Mutations in a nanobody against a Pannonibacter DUF1653 protein

The target is a DUF1653 domain-containing protein from Pannonibacter.

Target sequence: MGAASLAGGLDPALRGSLWRHRKTQGVYRIVGRCRIEASGLHAFLYQGQDGTIWARPVDEFLDGRFERLTGEQDA

Starting nanobody sequence: EVQLVESGGGLVQAGGSLRLSCAASGFTVSSKAMDWYRQAPGKQRVVVASIYIDGSTNYSNSVKGRFTISRDNAKNTVYLQMNSLKPEDTAVYYCAAILLDEDTEYLTEYWGQGTQVTVSS

Computed backbone of the complex, before any changes:
Amino acid sequence: MGAASLAGGLDPALRGSLWRHRKTQGVYRIVGRCRIEASGLHAFLYQGQDGTIWARPVDEFLDGRFERLTGEQDA
Amino acid sequence: EVQLVESGGGLVQAGGSLRLSCAASGFTVSSKAMDWYRQAPGKQRVVVASIYIDGSTNYSNSVKGRFTISRDNAKNTVYLQMNSLKPEDTAVYYCAAILLDEDTEYLTEYWGQGTQVTVSS
Repeated sequence: MGAASLAGGLDPALRGSLWRHRKTQGVYRIVGRCRIEASGLHAFLYQGQDGTIWARPVDEFLDGRFERLTGEQDA
Repeated sequence: EVQLVESGGGLVQAGGSLRLSCAASGFTVSSKAMDWYRQAPGKQRVVVASIYIDGSTNYSNSVKGRFTISRDNAKNTVYLQMNSLKPEDTAVYYCAAILLDEDTEYLTEYWGQGTQVTVSS
């Protein structure tokens, strides 16, 4: 294991993946992971088309409110 | 330890059906988002079906209406029912889960070994 920090570590397959919010149809890119200090929960960091970076706990992000976009859909 | 073991692949004629299974250990399938990926020869691995923590599902356009992802929490297993198979569905199919390693805080997709599906014309 290299000297690089594992804090905030995120699998390259997840970094850059595109997700659509089911209710709003907004498309977001996962750009990172953080830990929320107040709760201790791990969160995805995801960026909308206007450049805003949002944070949401991982299990909340994955509860069904977002759907992962696939390359086959857009090809 | 986390393990994902896919099974149920094989050779099938076009128009046929197969059911893939992904037996999980080391975590509870209902508490995580689960995906089926496939990788066709010479192509990149892509997501074809997903089931989220609340049980909602999503499919790629190429399989929508033909494939159904489901889970059986008592068996800790995720399924992919594949109907109306086409030669273009020929690929290795992988089960995956997004998991956090609590010791390293590394968030990753864990993958099974894959199961081959071959659809002949």

All structures and binding outcomes here are computed predictions, not experimental measurements.

The first mutant, T108K, is predicted to bind about as well as the starting nanobody, which serves as the reference until a mutant improves on it. In the binder's CDR3 loop, T108 rests against target D11 and forms a hydrogen bond with it. Lysine keeps the contact but loses the bond, and its positive charge brings no evident benefit beside the aspartate. T108 is kept.

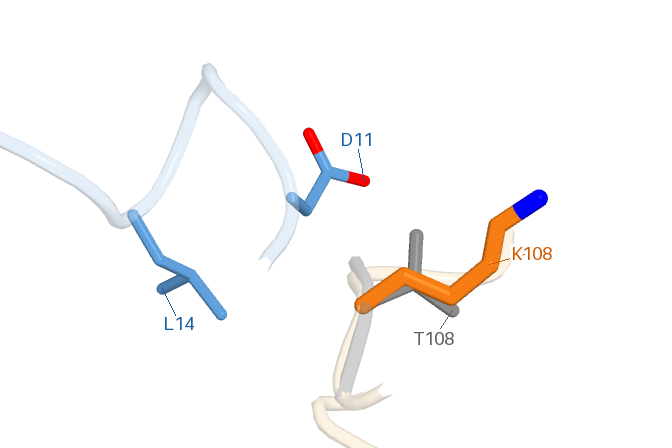
T108K beside target D11 and L14, with the old side chain in gray, the new one in orange and target residues in blue. Throughout, dashed lines are the polar contacts of just the one model drawn; some don't hold up in repeat predictions, and the text doesn't count them.

If T57Q is introduced into the binder, binding is expected to stay about the same. This CDR2 residue bonds to target R22 through its backbone, which glutamine offers just as threonine does, and that probably explains the tolerance. Elsewhere, binder L107 loses touch with target V58. The reference is unchanged.

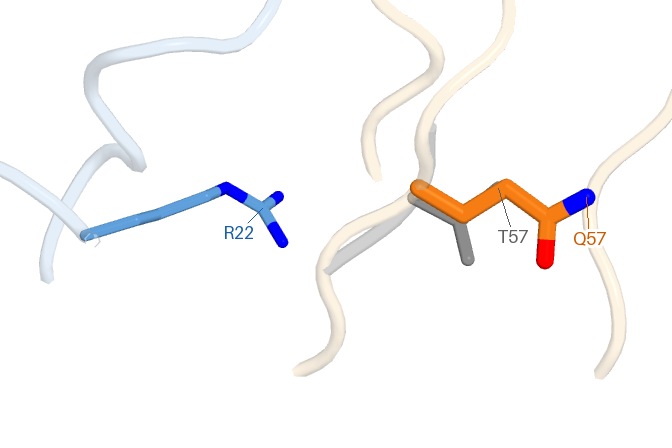
T57Q beside target R22.

Once Y52F is made, the modelled binder holds the target more loosely. Binder Y52, in CDR2, lies against target W19, G64 and E67 and forms a hydrogen bond to the backbone of target R68. Phenylalanine lacks only the hydroxyl, which suggests that this polar anchor matters, although the mutant cannot be placed reliably enough to check. The tyrosine stays.

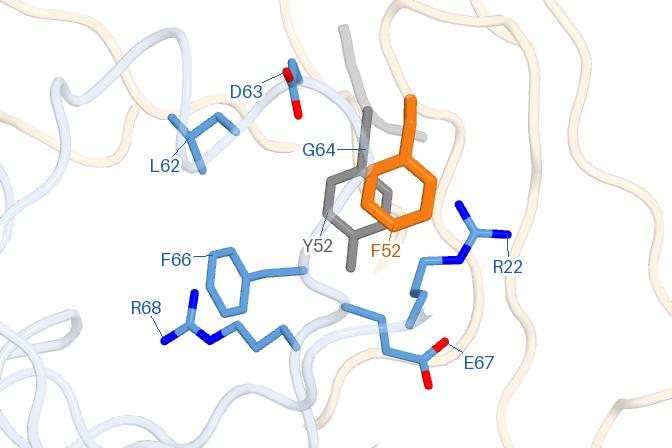
Y52F with target residues including G64, E67 and R68.

I98E is worth a look, because it greatly impairs predicted binding. Binder I98, in CDR3, sits against the hydrophobic side chains of target L14 and L62. The mutant yields no trustworthy bound structure, but a carboxylate between leucines would presumably give up its water without finding a polar partner in return. I98 is retained.

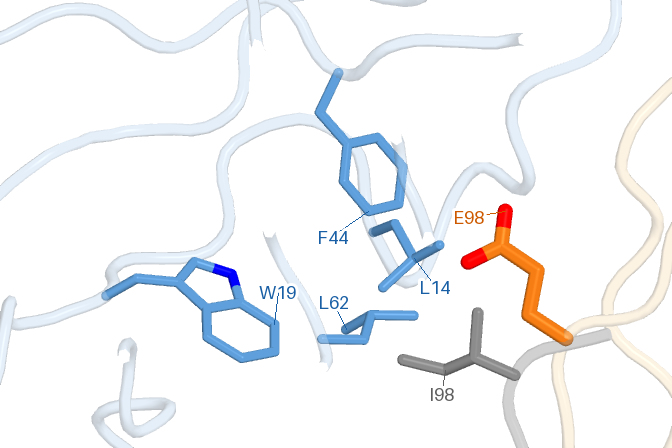
I98E with target L14, W19, F44 and L62.

When it comes to E109Y, predicted binding gets better. In CDR3, binder E109 touches target L14, makes a salt bridge with target R68 and bonds through its backbone to target D11. Tyrosine preserves the D11 and L14 interactions, exchanges the salt bridge for a hydrogen bond to R68 and also reaches target A13. Elsewhere, binder S56 gains a hydrogen bond to target R22, and binder D35 loses its own salt bridge to R68. A ring that covers nonpolar surface while offering a polar tip seems to outweigh the lost charge pairing. This mutant becomes the reference.

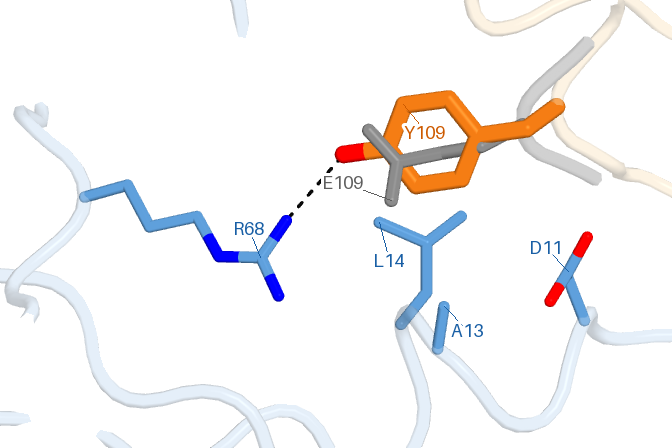
E109Y with target D11, A13, L14 and R68.

Y106W, compared with that reference, is predicted to bind better. The binder's CDR3 tyrosine lies along target L6, G9, L10 and D11, whereas tryptophan contacts only G9 and L10, so the contacts alone do not explain the gain. One possibility is that the broad indole fits well over glycine, where the absence of a side chain leaves the target backbone accessible. Y106W is carried forward with E109Y.

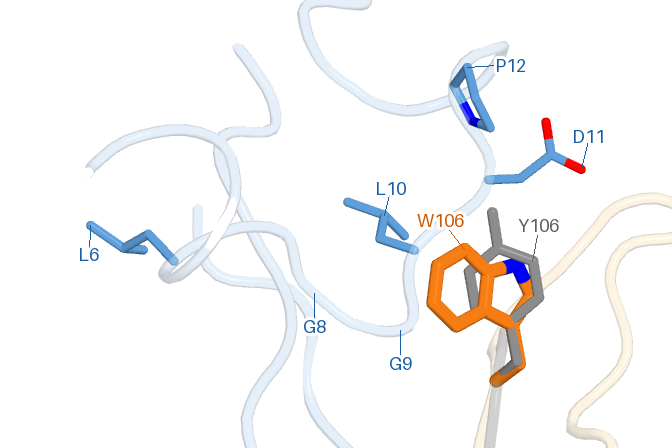
Y106W with target residues including L6, G9, L10 and D11.

If S31D is introduced, computed binding stays about where it was. Binder position 31, in CDR1, only grazes target D59, whether it holds serine or aspartate. It is probably too peripheral for the added negative charge to be felt much. The reference keeps S31.

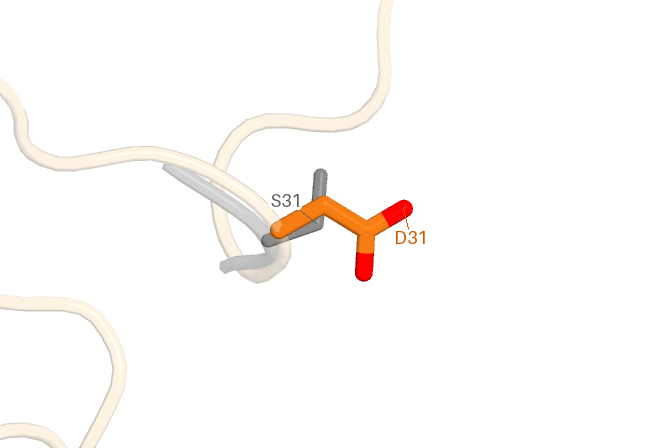
S31D, with no target residue near enough to be drawn.

With W106L in place, the binder is expected to hold the target more loosely. Leucine still meets target G9 but lacks the contact that tryptophan makes with target L10. Hydrophobic character alone appears insufficient here, perhaps because a branched side chain cannot cover this stretch as a flat ring does. W106 remains.

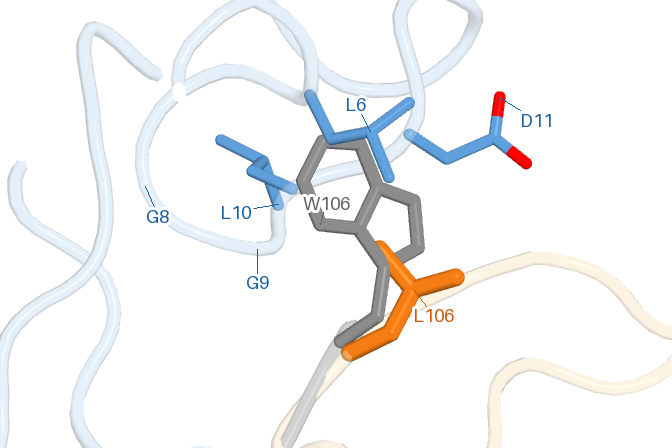
W106L with target L6, G8, G9, L10 and D11.

I53V/D54H deserves attention, because it sharply weakens predicted binding. Both positions are in CDR2. Valine keeps the backbone hydrogen bond to target L62 but loses the packing of isoleucine against target D59 and L62. Histidine still touches target D63, without the backbone-to-backbone bond that aspartate makes there. Binder Y52 also trades target W19 and E67 for L62, and binder Y109 no longer presses on target D11. The loop appears to seat differently, but neither mutation can be singled out as the cause. Both are dropped.

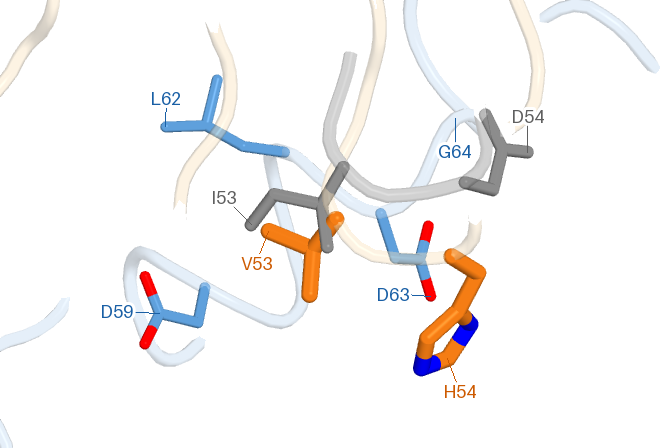
I53V/D54H with target D59, L62, D63 and G64.

As for Y109L, modelled binding gets worse. Leucine keeps the backbone bond to target D11 and still lies against D11 and L14, but it neither reaches target A13 nor forms a hydrogen bond with target R68. Neighbouring binder T108 also lets go of D11, while binder V47 gains contact with R68. The result supports the idea that tyrosine serves here through both its reach and its hydroxyl. Y109 is kept.

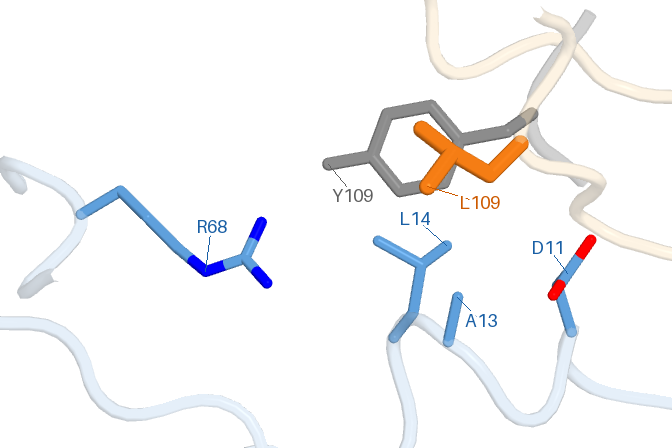
Y109L with target D11, A13, L14 and R68.

W106V, set against the reference, is predicted to bind worse. Like leucine, valine touches target G9 and misses target L10, and binder Y109 also loses its packing against target D11. Both aliphatic replacements thus fall short of tryptophan, consistent with a preference for a large aromatic surface. The reference retains W106.

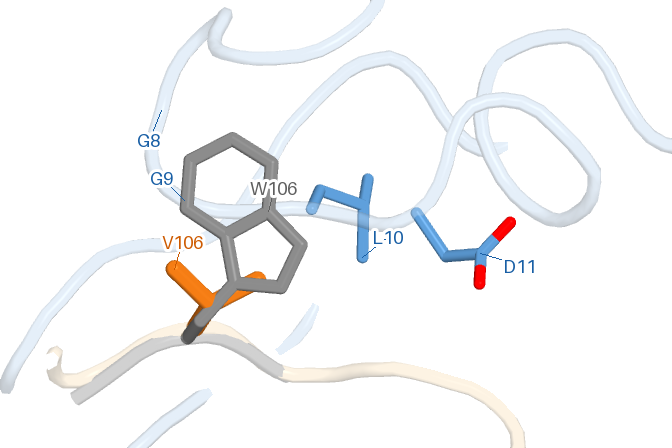
W106V with target G8, G9, L10 and D11.

If Y52R is introduced into the binder, binding is expected to weaken greatly. Arginine still lies against target W19 and G64 and adds L62, but it loses the contact with target E67 and the hydrogen bond to the backbone of target R68. Despite its charge, it makes no salt bridge with E67. A flexible chain apparently cannot stand in for a hydroxyl held in place by a rigid ring. Y52 stays.

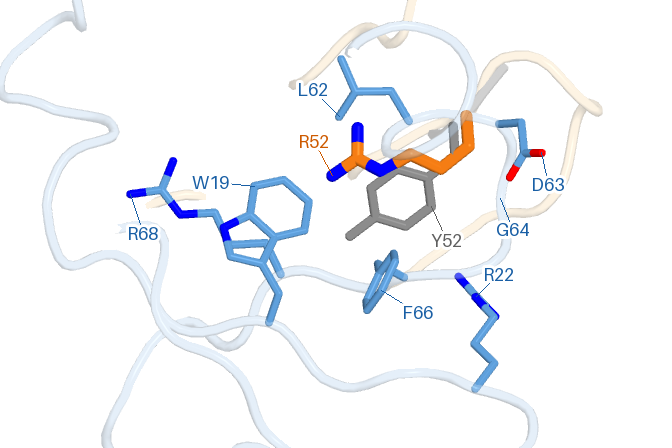
Y52R with target residues including W19, L62, G64 and R68.

Once Y52D is made, the binder is predicted to hold the target far more loosely. Its bound position is too uncertain for new contacts to be read. Aspartate can accept hydrogen bonds, but it is probably too short to replace tyrosine against target W19 and the R68 backbone, and it would bring negative charge near target E67. The mutation is discarded.

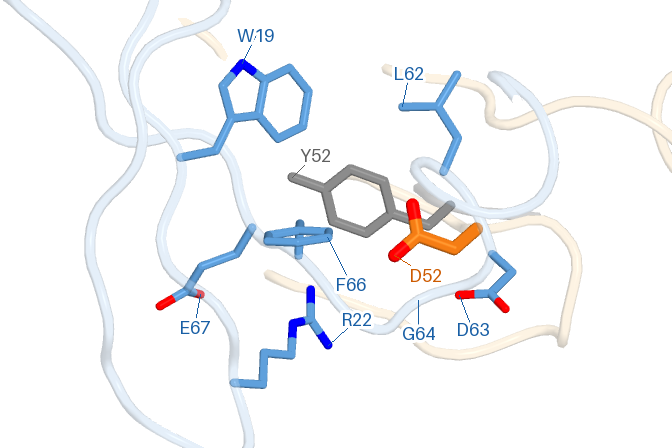
Y52D with target residues including W19, D63, G64 and E67.

E105G/L107I is worth a look, because it improves predicted binding. In CDR3, binder E105 makes a salt bridge with target R35 and touches target H42; glycine gives up both and bonds through its backbone to target R33. Isoleucine at binder position 107 keeps the backbone hydrogen bonds of leucine to target G9 and D11 and its contacts with target L10, R33, F44 and V58, and it adds L14.

Elsewhere, binder W106 exchanges target L10 for L6, binder T108 loses its hydrogen bond to D11, and binder K32 loses a salt bridge to target D59. Isoleucine may fill the largely hydrophobic site more fully, and glycine may let the loop settle, but their contributions cannot be separated. Both mutations enter the reference.

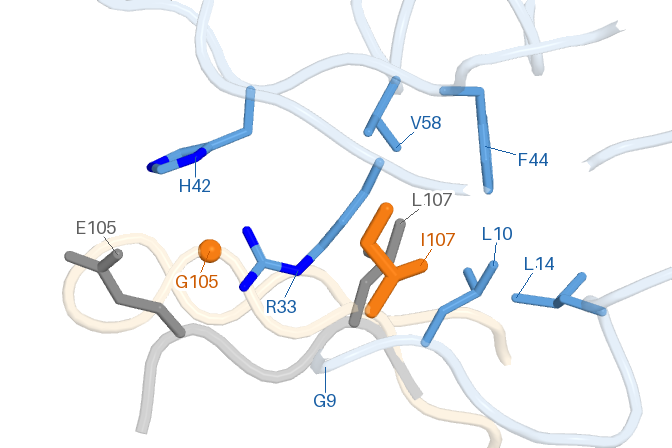
E105G/L107I with target G9, L10, L14, R33, H42, F44 and V58.

When it comes to Y52W/I98P, computed binding gets far worse, and no dependable complex emerges. Tryptophan adds bulk and removes the hydroxyl where binder Y52 meets target W19 and the R68 backbone. Proline constrains the main chain and removes its amide hydrogen where binder I98 meets target L14 and L62. Either change could be responsible, and neither is kept.

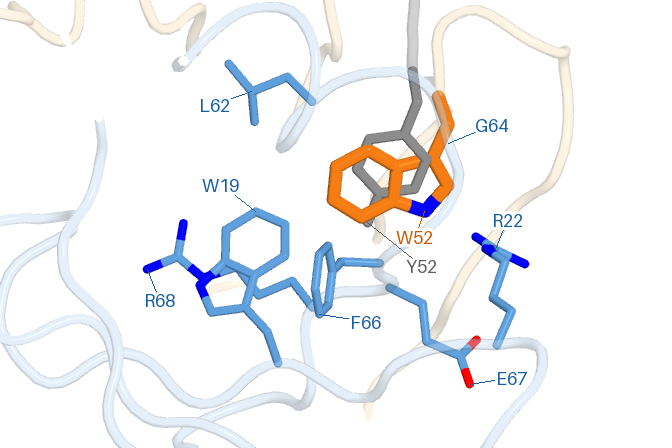
Y52W with target residues including W19, G64, E67 and R68.

I53Y/I107K, compared with the reference, is predicted to bind far worse. The mutant has no reliable placement on the target, so only the old contacts offer guidance. Tyrosine may crowd the space that binder I53 occupies against target D59 and L62, while lysine would put a charge among target L10, L14, F44 and V58, close to the like charge of R33. The damage cannot be assigned to either alone, and the reference stands.

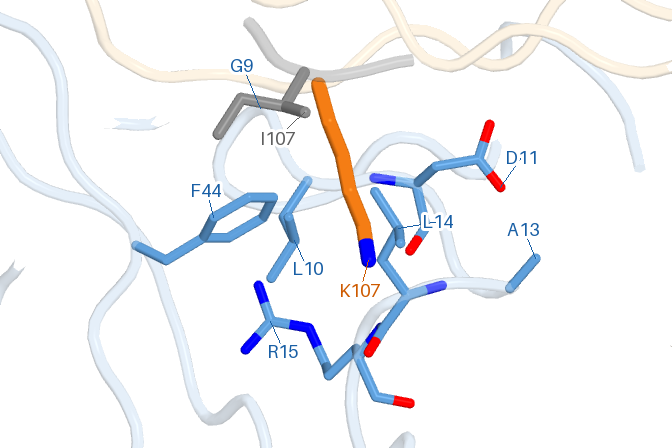
I107K laid onto the pose of the earlier design, with target residues including L10, L14 and F44.

The best design overall carries E105G/Y106W/L107I/E109Y. It is predicted to bind far better than the starting nanobody, and its interface is modelled with confidence.

Final nanobody sequence: EVQLVESGGGLVQAGGSLRLSCAASGFTVSSKAMDWYRQAPGKQRVVVASIYIDGSTNYSNSVKGRFTISRDNAKNTVYLQMNSLKPEDTAVYYCAAILLDEDTGWITYYWGQGTQVTVSS

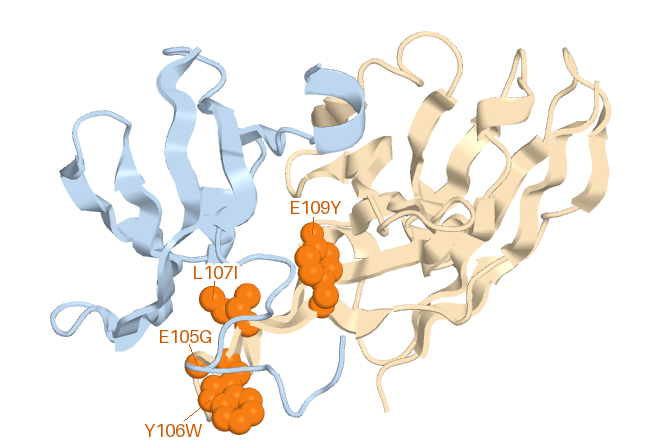
The whole final complex, with the target in pale blue, the binder in pale orange and the side chains that differ from the start as orange spheres.

The predictions favor a binder whose CDR3 covers the target's nonpolar surface while bonding through its backbone to target G9 and D11. Binder position 106 does best with tryptophan over target G9, and position 109 with tyrosine, which spans target A13 and L14 and bonds to R68. Isoleucine suits binder position 98, against target L14 and L62, and isoleucine at 107 is favored in combination with glycine at 105. In CDR2, the predictions favor keeping Y52, with both its ring and its hydroxyl, and the I53 and D54 pair along target L62 and D63. Framework contacts with target R68, T70 and E72 complete the interface, though no mutant tests them directly.

Binder positions 31, 57 and 108 tolerate the substitutions tried, and the salt bridges from positions 105 and 109 need not be preserved. What the predictions advise against is replacing Y52, putting a charge at 98, using smaller aliphatic side chains at 106 or 109, and making the combined changes I53V/D54H, Y52W/I98P or I53Y/I107K.